Student: The target is transcription elongation factor GreA.

Its sequence is: MNNLEKPVYVSADGLKKLQAELEELRTTKRTEVAERIHAAMEFGDFTENSELEQAKNDQAFLEGRIMTLEQMIKNAQIIDEKTKHDLVEVGSHVTVEADGQREKYVIVGSAEASPAEGKISNESPVGRALQGHRAGETVKVSVPAGTMEMKILAVS

The starting minibinder is: SIEELEKEAFKVLYEMAEILKKNGKEAQGDELLKVIESYKKNKDIQDLYKIAAVVYKAKDEDLPELFNEYMLLAEELIEELQ

Tutor: Every structure here, and every verdict on binding, is computed rather than measured.

Student: What comes of mutating the binder's lysine 50 to leucine, alanine 53 to phenylalanine and methionine 71 to tryptophan?

Tutor: The design ranks lower than the start. Originally, Lys50 and Ala53 on binder helix 3 meet target Glu53 and Asn57, while Met71 on helix 4 lies against target Phe61, Gly64 and Arg65. Leucine cannot keep lysine's salt bridge, and the rings may crowd the interface, but no reliable pose emerges.

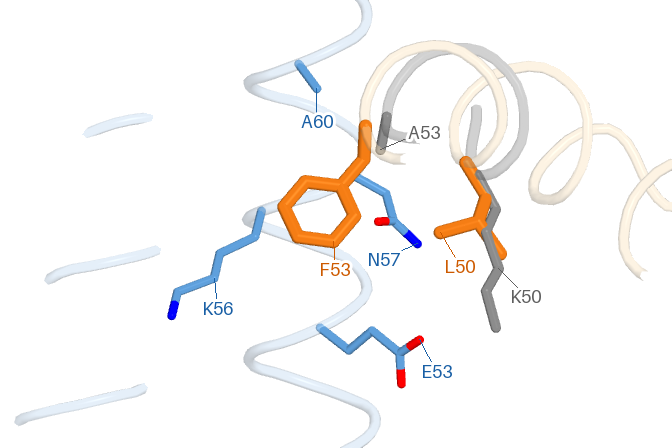
Alanine 53 to phenylalanine and lysine 50 to leucine, overlaid near target Glu53 and Asn57, with old side chains gray, new ones orange and target residues blue. Throughout, dashed lines are the polar contacts of just the one model drawn; the text goes by what most predictions agree on, which may be fewer bonds.

Student: What about phenylalanine 67 to arginine, asparagine 68 to lysine and methionine 71 to arginine?

Tutor: Predicted affinity falls. These helix 4 positions originally cover target Phe61, Gly64, Met67 and Thr68. Three positive charges may suit that largely nonpolar patch poorly, especially beside target Arg65, though their placement is uncertain.

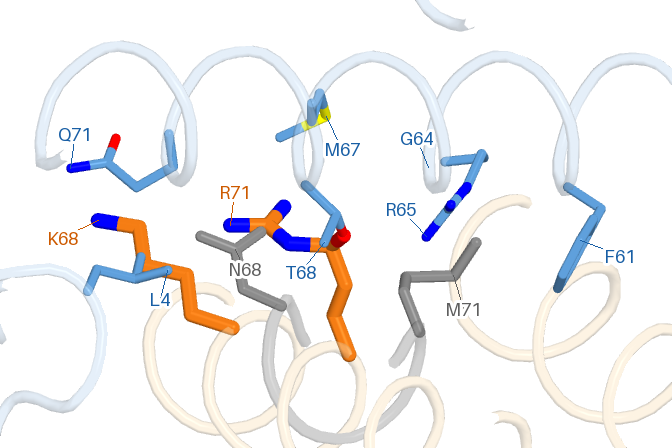
Methionine 71 to arginine and asparagine 68 to lysine, near target Arg65 and Thr68.

Student: And phenylalanine 67 to isoleucine with methionine 71 to tyrosine?

Tutor: That pair is computed to be unfavorable. Binder Phe67 and Met71 both rest on target Gly64, where the missing side chain allows close approach. Different shapes may fit less well, but there is no dependable model to check.

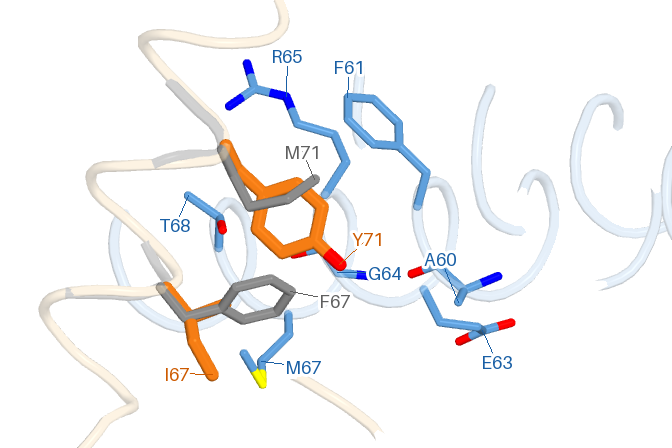
Methionine 71 to tyrosine and phenylalanine 67 to isoleucine, overlaid near target Gly64 and Met67.

Student: How do leucine 48 to arginine, alanine 53 to arginine and alanine 74 to methionine fare?

Tutor: They are predicted to weaken binding. Binder Leu48 grazes target Phe61, Ala74 sits against it, and Ala53 meets target Asn57. Long replacements may not fit, though the new arrangement is unresolved.

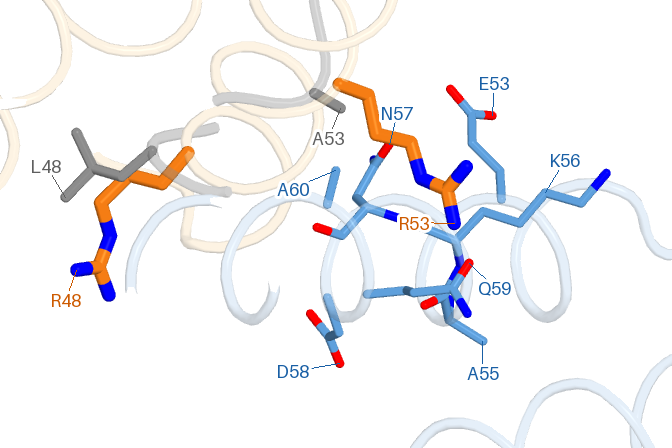
Alanine 53 to arginine and leucine 48 to arginine, overlaid near target Asn57 and Asp58.

Student: What about lysine 57 to tyrosine and proline 64 to lysine?

Tutor: This design ranks far higher and becomes the current lead. Neither old residue holds a steady contact. Now Tyr57 on binder helix 3 lies along target Lys56 and hydrogen-bonds to target Gln59, a natural pairing for a ring bearing a hydroxyl. Binder Lys64 only brushes target Met67. The binder also shifts, bringing Ala52 onto target Ala60 and Glu75 into a hydrogen bond with target Thr68. Either mutation could contribute.

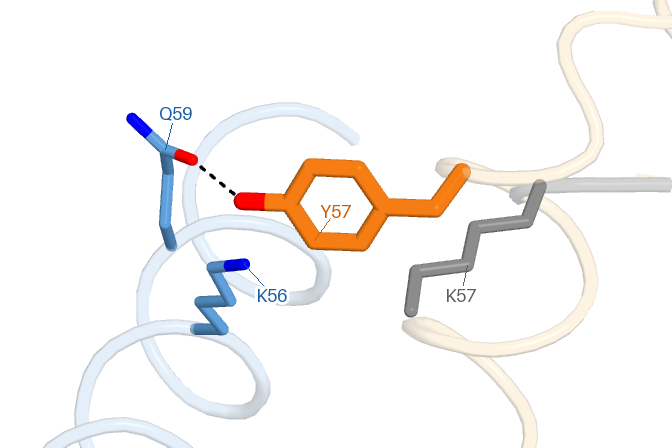
Lysine 57 to tyrosine, with target Lys56 and Gln59.

Student: From that lead, what of tyrosine 56 to alanine, lysine 64 to tryptophan and methionine 71 to leucine?

Tutor: Predicted affinity falls sharply, and the binder cannot be placed reliably. Alanine removes the ring covering target Ala60 and Glu63, a plausible cost, though the changes beside target Met67 and Phe61 may also matter.

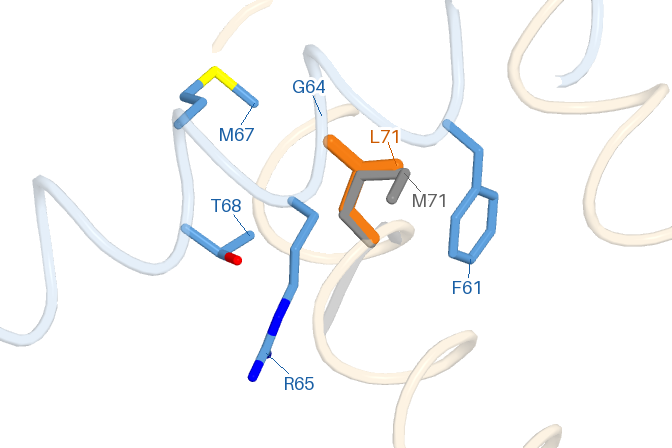
Methionine 71 to leucine, overlaid near target Phe61 and Gly64.

Student: And alanine 52 to leucine, tyrosine 57 to glutamine and glutamate 75 to leucine?

Tutor: These are computed to be strongly unfavorable, with no trustworthy pose. The binder gives up Tyr57's ring and Glu75's salt bridge to target Arg65, while Leu52 may crowd target Ala60 and Phe61.

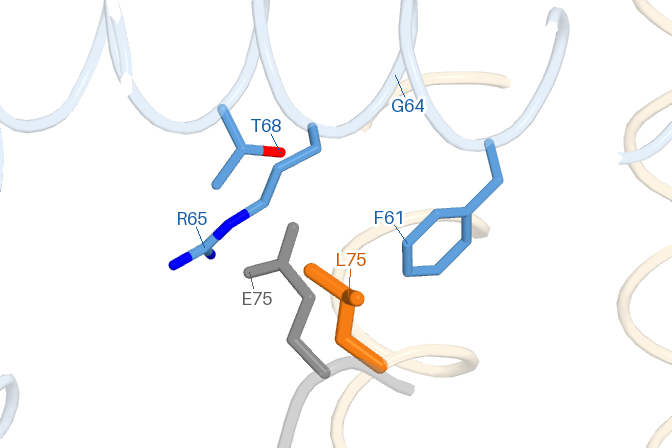
Glutamate 75 to leucine, near target Arg65 and Thr68.

Student: What happens with asparagine 68 to serine and methionine 71 to glutamate?

Tutor: The design ranks far lower. Binder Asn68 touches target Met67 and hydrogen-bonds to target Gln71. Both new residues instead bond to target Thr68, which binder Glu75 releases. Binder position 71 also leaves target Phe61, so lost packing may outweigh the new bonds.

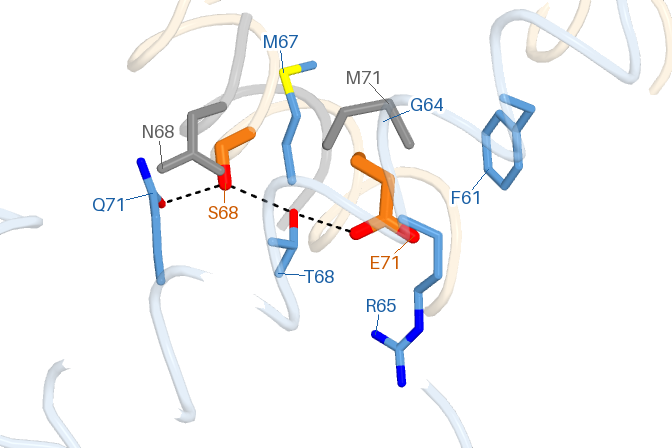
Methionine 71 to glutamate and asparagine 68 to serine, near target Phe61 and Thr68.

Student: How about alanine 53 to lysine, asparagine 68 to glutamine and isoleucine 78 to tyrosine?

Tutor: Binding is predicted to weaken greatly. Binder Gln68 still meets target Met67, and Lys53 merely takes over Lys50's salt bridge to target Glu53. Binder positions 74, 75 and 78 all lose target Phe61, probably a costly exposure of its ring.

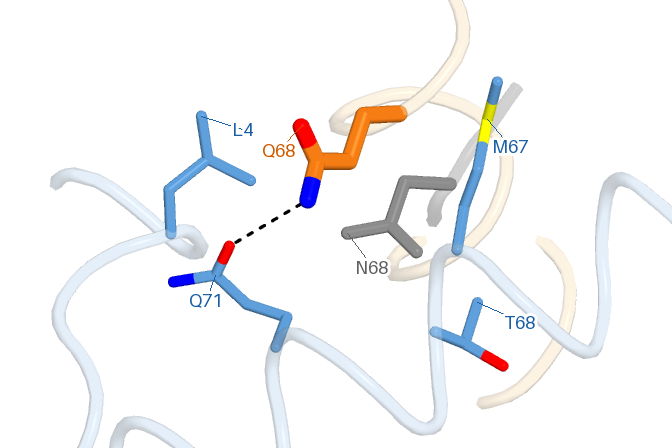
Asparagine 68 to glutamine, near target Met67 and Gln71.

Student: And leucine 48 to tyrosine with isoleucine 78 to asparagine?

Tutor: Predicted affinity drops steeply. Binder Tyr48, like leucine, only skims target Phe61, while polar Asn78 loses that ring, as do Ala74 and Glu75. The salt bridge to target Glu53 also goes. New contacts near the target's amino terminus apparently cannot compensate.

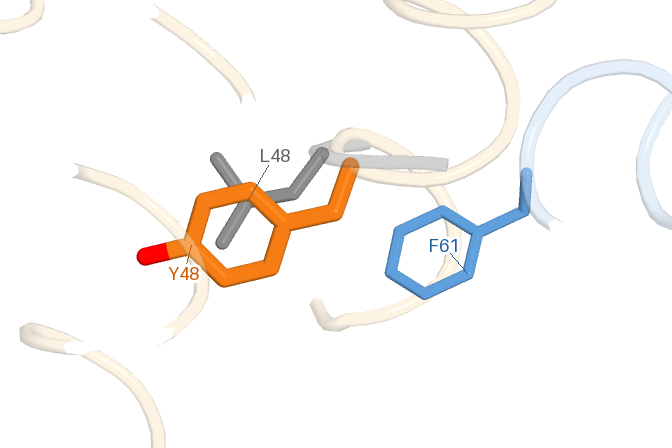
Leucine 48 to tyrosine, superposed beside target Phe61.

Student: What of glutamine 28 to glutamate, asparagine 68 to isoleucine and methionine 71 to glutamine?

Tutor: Predicted affinity rises, making this the current lead. Binder Ile68 trades asparagine's hydrogen bond for hydrophobic contact with target Leu4, keeping target Met67. Binder Gln71 retains methionine's packing against target Phe61 and Gly64, reaches target Arg65 and hydrogen-bonds to Phe61's backbone. These gains may offset binder Glu75's lost bond to target Thr68. Position 28, on binder helix 2, has no lasting contact either way.

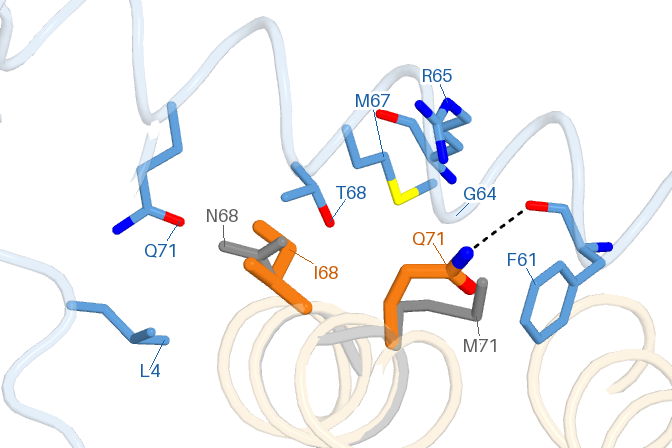
Methionine 71 to glutamine and asparagine 68 to isoleucine, superposed near target Leu4, Phe61 and Met67.

Student: Building on that, what about tyrosine 49 to histidine, glutamate 65 to tryptophan and alanine 74 to tyrosine?

Tutor: The result ranks far lower. Binder His49 adds a hydrogen bond to target Asp58, and Trp65 extends beyond target Leu4 to the target's Asn2 and Gln71. However, target Phe61 loses its bond from binder Gln71 and its contact with binder Glu75. Bulky Tyr74, still against that ring, may displace its neighbors.

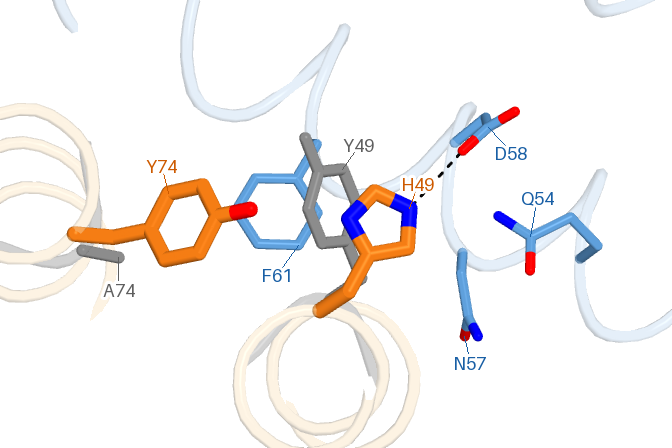
Tyrosine 49 to histidine and alanine 74 to tyrosine, near target Asp58 and Phe61.

Student: And alanine 52 to methionine with isoleucine 68 to glutamine?

Tutor: That is computed to be highly unfavorable. Both positions keep their partners, but binder Gln71's backbone bond and Ala74's packing at target Phe61 disappear. Methionine may wedge the helices apart, or glutamine may suit target Leu4 and Met67 less well.

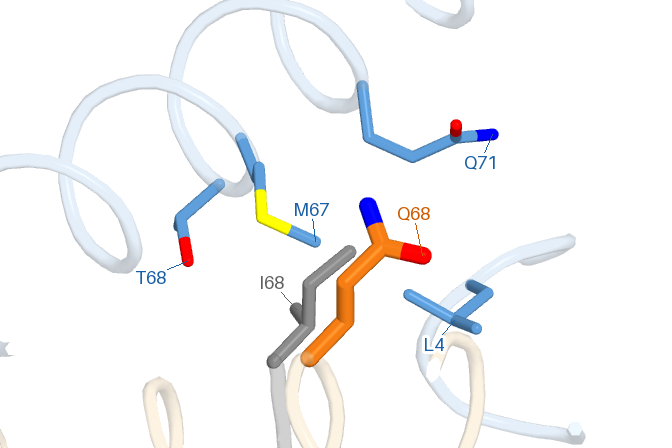
Isoleucine 68 to glutamine, near target Leu4 and Met67.

Student: What do glutamine 46 to leucine and leucine 72 to isoleucine do?

Tutor: Predicted affinity is about unchanged, so the current lead stays. Binder position 46 loses only a marginal contact with target Gln54, and Ile72 rests on target Thr68 as the similar leucine does.

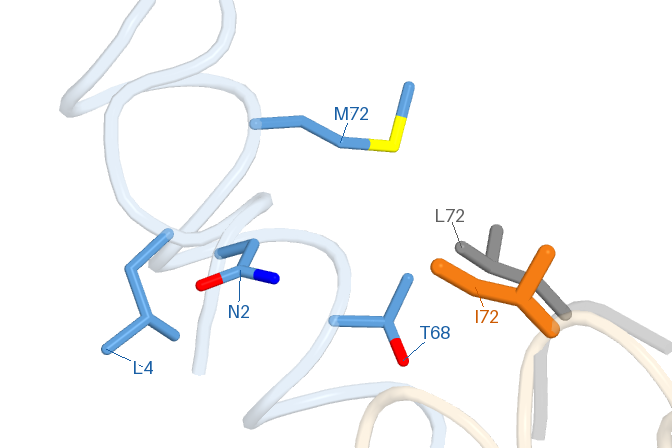
Leucine 72 to isoleucine, near target Thr68.

Student: How about lysine 50 to histidine, tyrosine 56 to histidine and glutamate 75 to glutamine?

Tutor: They are predicted to weaken binding. Binder His56 still covers target Ala60 and Glu63, but the salt bridges to target Glu53 and Arg65 vanish. Binder Gln75's neutral hydrogen bond to that arginine may be an incomplete substitute.

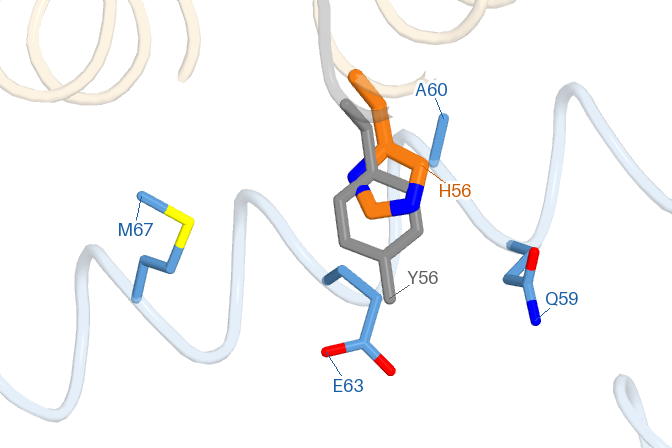
Tyrosine 56 to histidine, near target Ala60 and Glu63.

Student: And glutamate 69 to lysine with glutamine 71 to histidine?

Tutor: The design ranks about level with the current lead, which is kept. Binder position 69 eases off target Leu4. Binder His71 preserves glutamine's packing and bonds to the backbone of target Arg65 instead of Phe61, perhaps an even exchange.

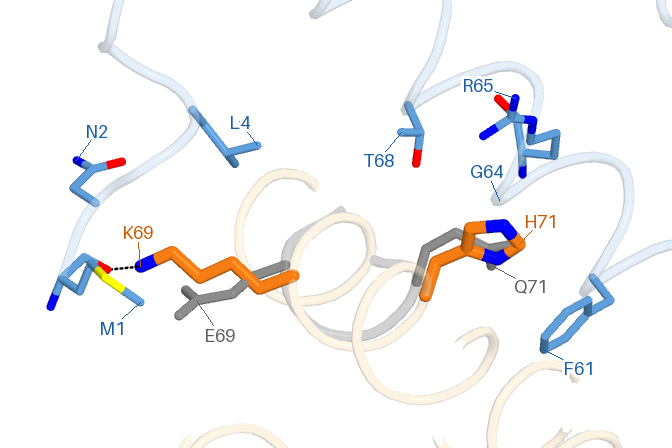
Glutamine 71 to histidine and glutamate 69 to lysine, near target Leu4, Phe61 and Arg65.

Student: Which design is best overall?

Tutor: The one combining lysine 57 to tyrosine, proline 64 to lysine, glutamine 28 to glutamate, asparagine 68 to isoleucine and methionine 71 to glutamine. It ranks far above the start, with a confidently predicted interface.

Its sequence is: SIEELEKEAFKVLYEMAEILKKNGKEAEGDELLKVIESYKKNKDIQDLYKIAAVVYYAKDEDLKELFIEYQLLAEELIEELQ

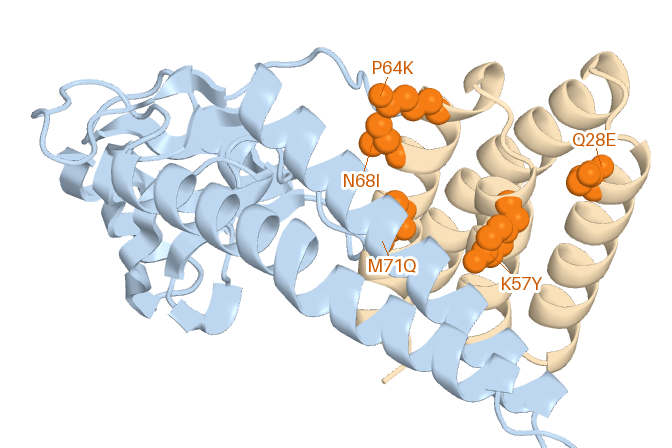
The whole final complex, with the target pale blue, the binder pale orange and mutated side chains as orange spheres.

Student: What does this target want from a binder?

Tutor: The predictions favor enclosing target Phe61 with binder Tyr49, small Ala52 and Ala74, hydrophobic Ile78, and a residue at 71 that both packs and bonds to backbone, such as glutamine or histidine. Around that core, they favor the binder's aromatic Tyr56, Tyr57 and Phe67, nonpolar side chains at 68 and 72, and salt bridges from Lys50 and Glu75 to target Glu53 and Arg65.

They disfavor designs that enlarge the binder's alanines at 52, 53 or 74, put charge at 71, remove those salt bridges or uncover target Phe61, even when contacts appear elsewhere. Because the mutations come in groups, each single-position preference remains an inference.